The target is SdhE from Piscirickettsiaceae, an assembly factor that helps attach FAD to succinate dehydrogenase. Its site is mostly helical, with an acidic stretch beside a largely nonpolar patch. The binder is an antibody Fv with a heavy chain (HC) and a light chain (LC).

Target sequence: MTVESEQQLLQWKRLQFNCRRGNAEVEYLLSSYCHHLNPQNPHHRDQMDDLEALLSESDQTLFEWLLQSDTAESPGLIKIPDAFKPLIQAIRCFNRNMTT

Starting design: VH: EVKLVESGGGLVQPGGSRKLSCAASGFTVSDYLMAWVRQAPGKGPEWVAFIDGLVPVTYYADTVTGRFTISRENAKNTLYLEMSSLRSEDTAMYYCARSRSNSPISRALAYWGQGTSVTVSS VL: DVVMTQTPLSLPVSLGDQASISCRSSQSLLLSPRYTLLHWYLQKPGQSPKLLIYKASNRDSGVPDRFSGSGSGTDFTLKISRVEAEDLGVYFCSQTISNSITFGGGTKLEIK

In silico complex, binder last:
């Protein structure tokens, strides 16, 4: 057990807790994605960092990105940064694109 | 051990076509961002194209859009760059590269092949 | 496109010196707190580029701790605390905040 491995386990537990949101569908999507990450798998370290970055966004931002800004730009919606677009798509499609 | 081996370079006439291959081992190409980066003699790297992981979206530099196509063949664990309408300014060493991790956001290129040279000359 | 500007173009050093290389981007590379999409590469003569620093300050595997990256937003610095012979070559910064990846023009680290 390394210091780095213990830090990843603590990070993962914090991520699971921080997936809690006011909107149940947003919470479900985030939690489903987080659950598939394994803190003992070093290949998942960067994916946990990615999720941590996304979870720093507000509930309203995540609601708009995950549930309302599917493919068409609507007035008043918060723009998804280019760098987040692949992650947002992965989270929205996670259960339909089940992969190992 | 991650390994990337490019092939398919050589001398090509202007207006010609060439298909580059990158044989990958030690990982599954569809799990990572894969990229082609070129470097003209005496110049810095220039990104050419990348293909994202599980949802394979492709992106191209403006200098090659409409002329080059990045693709992968998962059964052979191989990345390709199809080049057409080649110009003298496409002369470069072409590198195959892989992202550091399977993060869909972090696009740092940690693994590089040795490159294959393409020369476009009359 | 995000333009990456490096200074200096050439940095002559003696072995054992401290070296500092600057990179500036035309727009912010900050995606979220502590998540900055700026990377540093070293290219030695006759070799392909090698990743040194990812996300502004994280050393890639096997990179010595004499290399450190810092900065935020649009201004970034790569520092080498004691230059060794294997550190000579051309350093490039690169951004990945946009889908159009771009590199800086390079800084050549060379012997005085």
């Amino acid at each position: 057990m390394t210091v780095e491995s213990e830090q990843q386990l603590l990070q993962w537990k914090r991520l699971q807790f921080n997936c809690r949101r006011g909107n149940a569908e947003v919470e479900y999507l985030l939690s489903s994605y987080c659950h598939h990450l394994n803190p003992q798998n070093p290949h998942h370290r960067d994916q946990m960092d990615d999720l941590e970055a996304l979870l720093s966004e507000s509930d309203q931002t995540l609601f708009e990105w995950l549930l309302q800004s599917d493919t068409a730009e609507s007035p008043g919606l918060i723009k998804i940064p280019d760098a987040f677009k692949p992650l947002i798509q992965a989270i929205r499609c996670f259960n339909r694109n089940m992969t190992t | 051990e991650v390994k990337l081996v490019e092939s398919g370079g050589g001398l090509v006439q202007p207006g010609g076509s060439r298909k580059l291959s990158c044989a990958a081992s030690g990982f599954t190409v569809s799990d990572y961002l894969m990229a082609w980066v070129r470097q003209a003699p005496g110049k810095g790297p220039e990104w050419v194209a990348f293909i994202d992981g599980l949802v394979p979206v492709t992106y191209y530099a403006d200098t090659v859009t409409g002329r080059f196509t990045i693709s992968r063949e998962n059964a052979k664990n191989t990345l390709y760059l199809e080049m057409s309408s080649l110009r003298s300014e496409d002369t470069a060493m072409y590198y195959c590269a892989r992202s550091r991790s399977n993060s869909p956001i972090s696009r740092a290129l940690a693994y590089w092949g040795q490159g294959t040279s393409v020369t476009v000359s009359s | 496109d995000v333009v990456m500007t490096q200074t200096p173009l050439s940095l002559p050093v003696s072995l054992g010196d401290q070296a500092s290389i600057s990179c500036r981007s035309s727009q912010s590379l900050l995606l979220s707190p502590r998540y900055t999409l700026l990377h540093w590469y070293l290219q030695k003569p006759g070799q392909s580029p090698k990743l040194l620093i990812y996300k502004a300050s994280n050393r890639d595997s096997g990179v010595p701790d004499r290399f450190s990256g810092s900065g935020s937003g649009t201004d970034f610095t790569l520092k080498i605390s004691r230059v060794e012979a294997e550190d000579l070559g051309v350093y490039f910064c690169s951004q990945t905040i946009s889908n159009s990846i771009t590199f800086g023009g390079g800084t050549k680290l060379e012997i005085k």

Numbering runs sequentially along each chain, rather than by an antibody scheme, and residues without HC or LC belong to the target. Every structure and outcome here is a computed prediction, not an experimental result.

At the start, the HC CDR3 loop spans the site, reaching D46, Q47 and D50 on the acidic side and A83, F84, P86 and L87 on the nonpolar side. The light chain meets D49, D50, A53 and D82 through F84. This is the first working design.

Once the LC Y35R candidate is considered, binding is expected to fall sharply relative to the working design. The CDR1 tyrosine lies against D49, D50 and A53 and hydrogen-bonds to D50. Arginine might seem suited to these acids, but the model cannot place the complex reliably. Opposite charge apparently does not make up for the ring's fit.

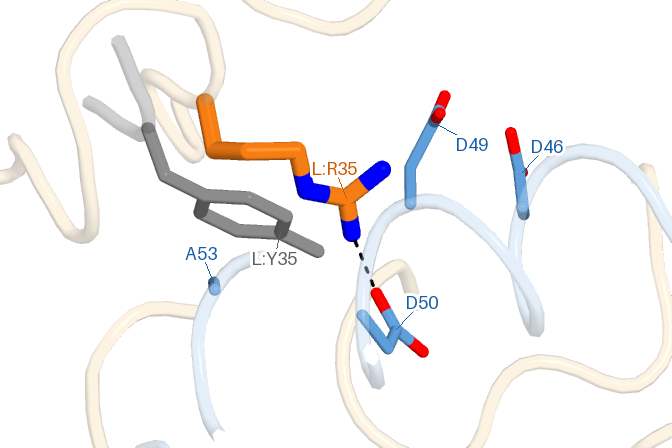
LC Y35R near D46, D49, D50 and A53, with the old side chain gray, the new one orange and target residues blue. In every panel, a dashed line is a polar contact in that particular model; the text goes by what most predictions agree on, which may be fewer bonds.

Set HC S101G with LC Y35F/L37R/I97Y against the working design, and predicted binding is much weaker. Glycine and phenylalanine lack the hydroxyls with which HC S101 and LC Y35 can bond to D46 and D50. The other edits enlarge residues that only graze the target around A83. No dependable structure emerges to separate these effects.

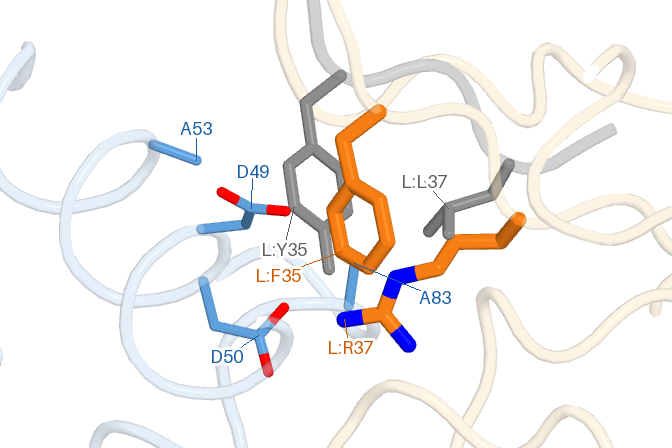
LC Y35F/L37R with D49, D50, A53 and A83.

As a result of HC V57F, predicted affinity is gained. The CDR2 valine makes no lasting contact, whereas phenylalanine reaches Q89. Nearby, HC L54 now meets A90 and HC V55 meets P86, although HC S103 loses its packing on D46. The larger ring probably helps the loop settle against this helix. The edit enters the working design.

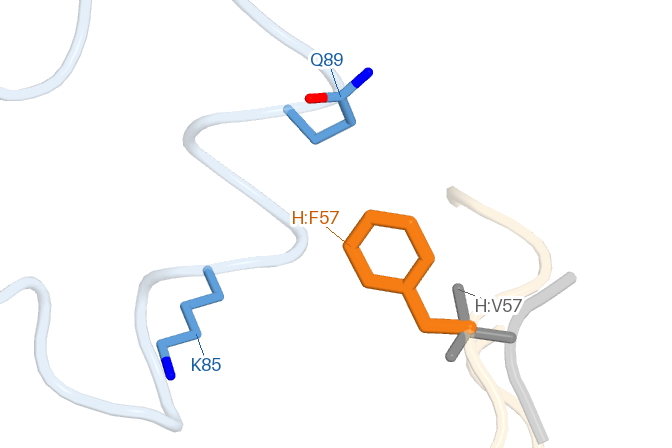
HC V57F with K85 and Q89.

Relative to the working design, HC P104M with LC Y35Q/L37W/T96V makes a far poorer predicted binder. Flexible side chains replace the proline on P86 and L87 and the tyrosine at D50, while two residues at the margin of A83 also change. The binding geometry is uncertain, so no single edit can be blamed.

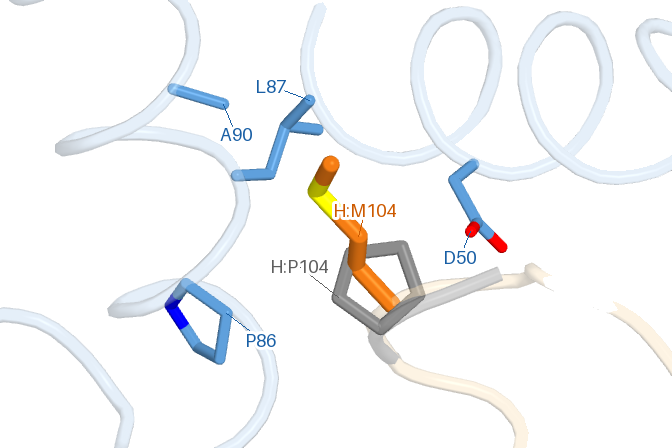
HC P104M with D50, P86, L87 and A90.

With HC D52E/V55L/S101M and LC N99V, binding is expected to drop steeply. HC L55 leaves P86 and Q89 for A90, N97 and M98, and HC E52 only brushes P86 and A90. HC M101 packs on P42, H43 and D46 but loses the serine's hydrogen bond, while LC V99 gives up D82 for P86. The binder seems to have shifted, trading polar anchors for less useful packing.

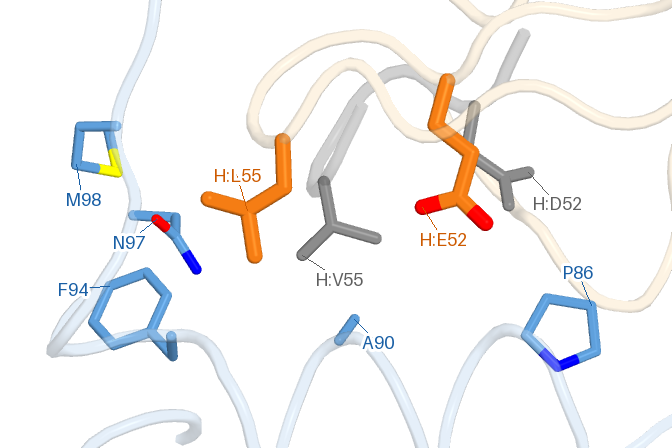
HC V55L/D52E with P86, A90, F94, N97 and M98, the old binder laid onto the new pose.

Next comes LC S32Y/K55R/S98Y/N99R versus the working design: the candidate is predicted to bind far more weakly. The original residues touch A53, form a salt bridge with D49 and sit by D82. Every replacement is larger, so crowding is plausible, but there is no trustworthy model of the complex to confirm it.

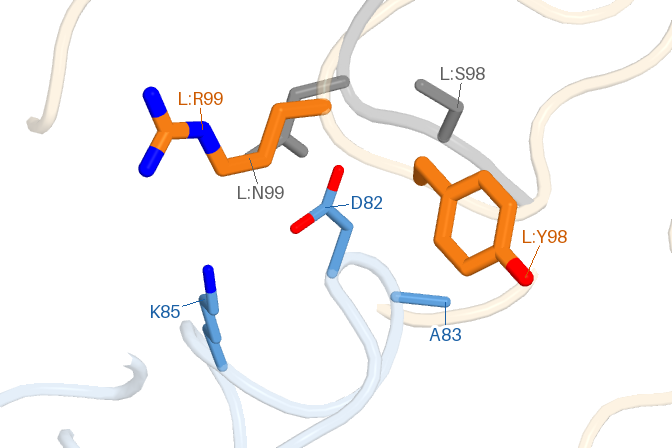
LC N99R/S98Y with D82, A83 and K85, the candidate laid onto the earlier design's pose.

As a result of HC F57L/P104L with LC Y35N/N99D, predicted affinity is essentially neither gained nor lost. HC L57 still meets Q89, and HC L104 keeps P86 and L87 while adding a backbone hydrogen bond to D50, using an NH that proline lacks. LC I97 and LC S98 gain hydrogen bonds to A83 and D82. However, LC N35 surrenders most of the tyrosine's contacts, LC D99 puts a negative charge beside D82, and the HC R100 salt bridge to D46 disappears. Gains and losses appear to cancel, and the working design stays.

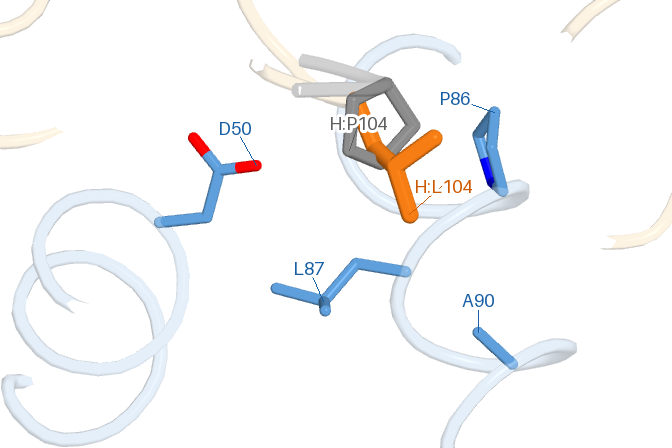
HC P104L with D50, P86, L87 and A90.

Relative to the working design, LC S32P gives a much poorer predicted binder. Serine rests on A53, whereas proline only skims A53 and S56. LC P33 gains contact with S56 and HC S103 with D46, but LC N99 loses its backbone hydrogen bond to D82. Proline may distort CDR1, since these modest contact changes hardly explain so large a loss.

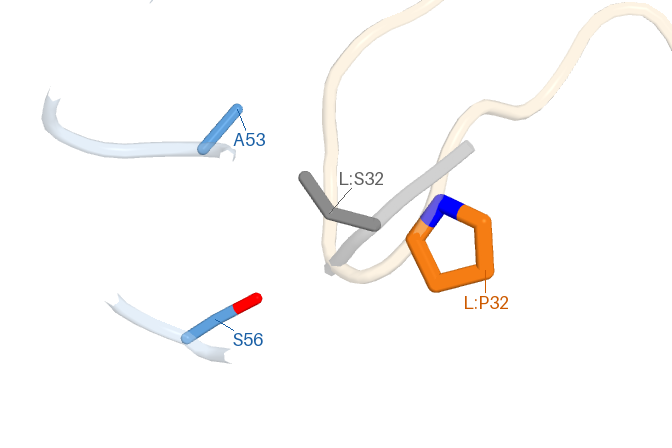
LC S32P with A53 and S56.

Once LC L31M/Y35N/K55H/I97R is considered, binding is expected to decrease greatly. The edits alter the leucine on A83 and F84, the tyrosine at D50, the lysine paired with D49 and an isoleucine near D82. No reliable arrangement is found. Mostly neutral histidine would replace the salt bridge poorly, and the earlier level outcome with LC Y35N cautions against blaming that edit alone.

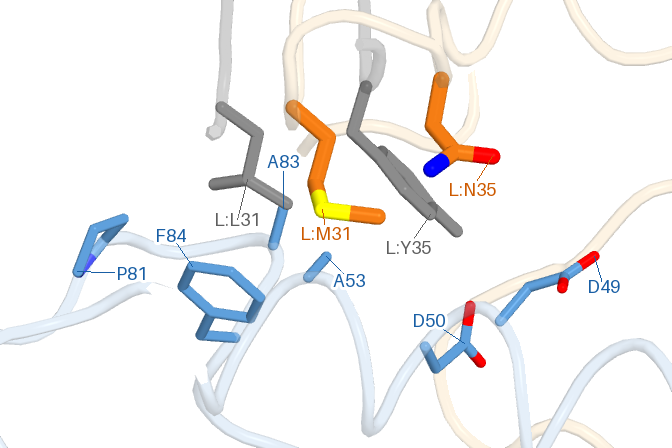
LC L31M/Y35N with D49, D50, A53, P81, A83 and F84.

For HC V55T/F57Q/N102D/I105L versus the working design, modelled binding is far weaker. Two nonpolar contacts with Q89 become polar, and an acid replaces the asparagine on Q47, in an already acidic region. The isoleucine touching D50, A83, F84 and L87 also changes shape. Any of these could matter, as the complex cannot be modelled with confidence.

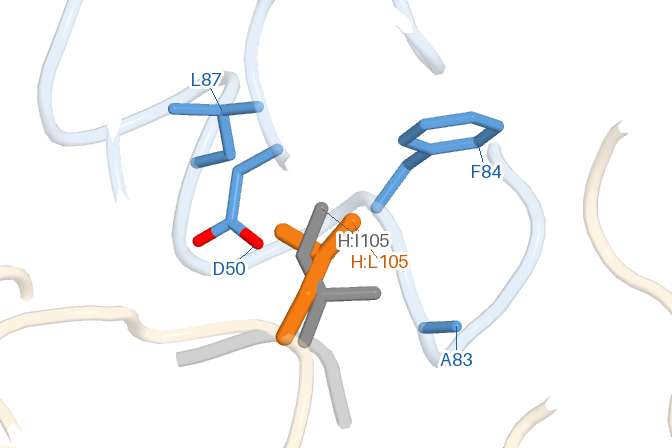
HC I105L with D50, A83, F84 and L87.

As a result of HC D52Y, predicted affinity rises. Both residues pack on P86, but an aromatic face probably suits the proline ring better than a carboxylate does. Elsewhere, HC S103 regains D46 and HC L54 loses A90. This edit joins HC V57F in the working design.

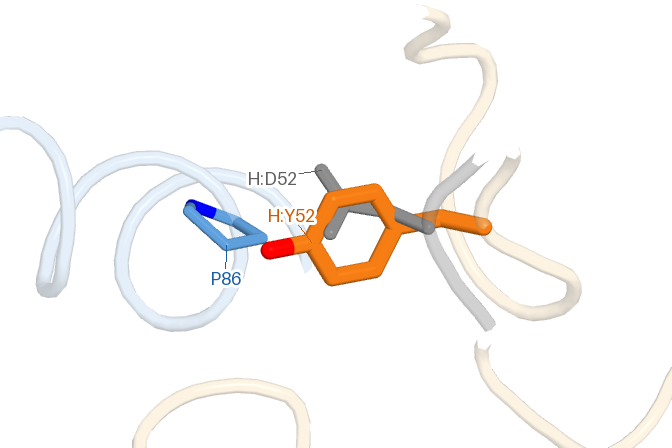
HC D52Y with P86.

Relative to the working design, HC P104V/R107M with LC Y35Q/S98K makes a poorer predicted binder. HC V104 keeps P86 and L87 and adds the backbone bond to D50, but its neighbor HC I105 loses A83 and L87. LC Q35 bonds to the backbone of D49 instead of to D50. HC M107 drops a faint contact with D82 and A83, and LC K98 only grazes D82. Looser central packing may contribute to the loss.

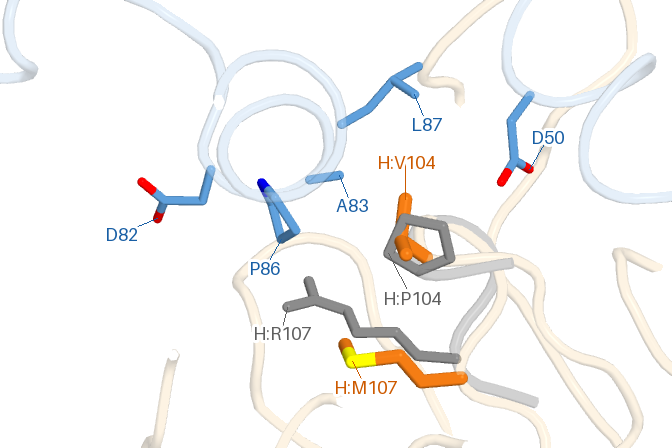
HC P104V/R107M with D50, D82, A83, P86 and L87.

With HC P104Y/R107Q and LC L31W/P33L, binding is expected to decline sharply. Large rings replace the proline on P86 and L87 and the leucine on P81, A83 and F84, while the other edits affect marginal contacts. The nonpolar patch may lack room for both rings, though the binder's placement is too uncertain to tell.

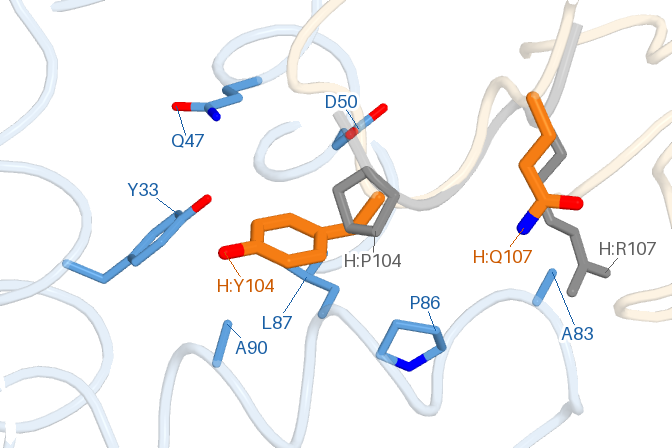
HC P104Y/R107Q with Y33, Q47, D50, A83, P86, L87 and A90.

Compare HC Y32M/N102R/P104L/A110G with the working design, and the candidate is predicted to bind more tightly. HC R102 packs on Q47, which asparagine now only brushes, and brings positive charge to an acidic region. HC L104 again combines packing on P86 and L87 with a backbone bond to D50. HC positions 32 and 110 make no steady contact before or after, and HC S103 stops packing on D46. No edit can be credited alone, and all four are carried forward.

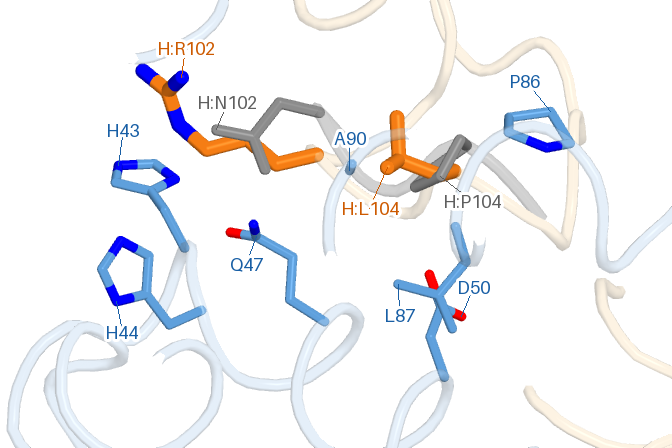
HC P104L/N102R with H43, H44, Q47, D50, P86, L87 and A90.

As a result of LC L31K, predicted affinity is lost. Leucine covers A83 and F84, whereas lysine touches P81 and F84 and leaves A83. A charged, flexible side chain is probably a poorer match for this nonpolar surface, and leucine stays.

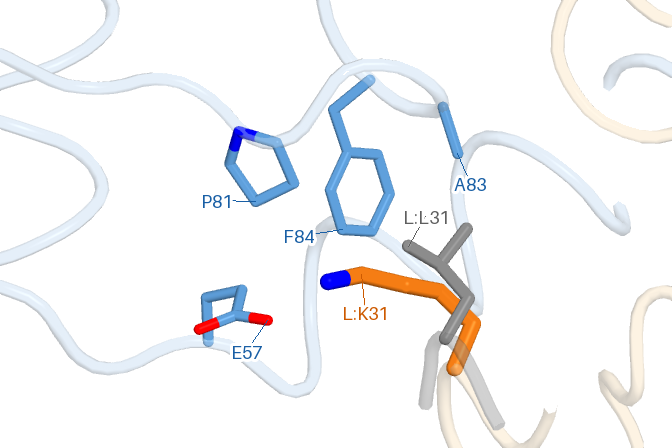
LC L31K with E57, P81, A83 and F84.

The best design overall carries HC Y32M/D52Y/V57F/N102R/P104L/A110G with the light chain unchanged. It is predicted to bind far better than the start, with a confidently modelled interface.

Final design: VH: EVKLVESGGGLVQPGGSRKLSCAASGFTVSDMLMAWVRQAPGKGPEWVAFIYGLVPFTYYADTVTGRFTISRENAKNTLYLEMSSLRSEDTAMYYCARSRSRSLISRALGYWGQGTSVTVSS VL: DVVMTQTPLSLPVSLGDQASISCRSSQSLLLSPRYTLLHWYLQKPGQSPKLLIYKASNRDSGVPDRFSGSGSGTDFTLKISRVEAEDLGVYFCSQTISNSITFGGGTKLEIK

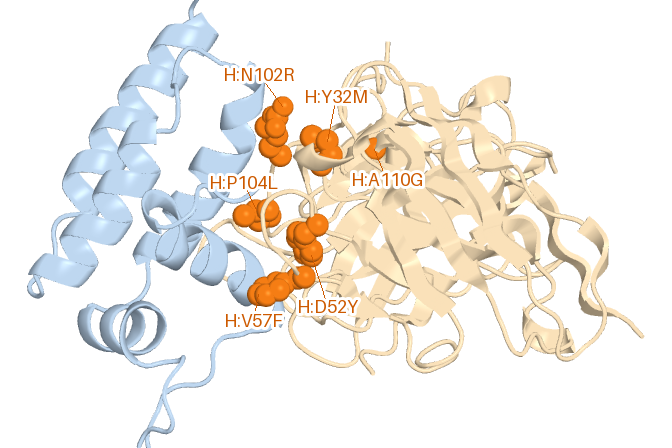
The whole final complex, with the target pale blue, the binder pale orange and side chains that differ from the start as orange spheres.

For this target, the predictions favor nonpolar cover from A83 to A90. Aromatic rings at HC 52 and HC 57 give the clearest individual gains, meeting P86 and the surface from K85 to Q89, with HC V55 alongside. Medium aliphatic side chains at HC L104, HC I105 and LC L31 cover A83, F84, P86 and L87.

On the acidic side, the favored design pairs HC R100 with D46, LC K55 with D49 and LC R34 with E52, and rests HC R102 on Q47. Hydrogen bonds run from HC S101 to D46, from HC S103, LC Y35 and the HC L104 backbone to D50, and from the LC N99 backbone to D82.

The predictions argue against arginine at LC 35, proline at LC 32 and lysine at LC 31. More tentatively, because those edits come in groups, they discourage crowding the light chain contacts or removing several polar anchors at once.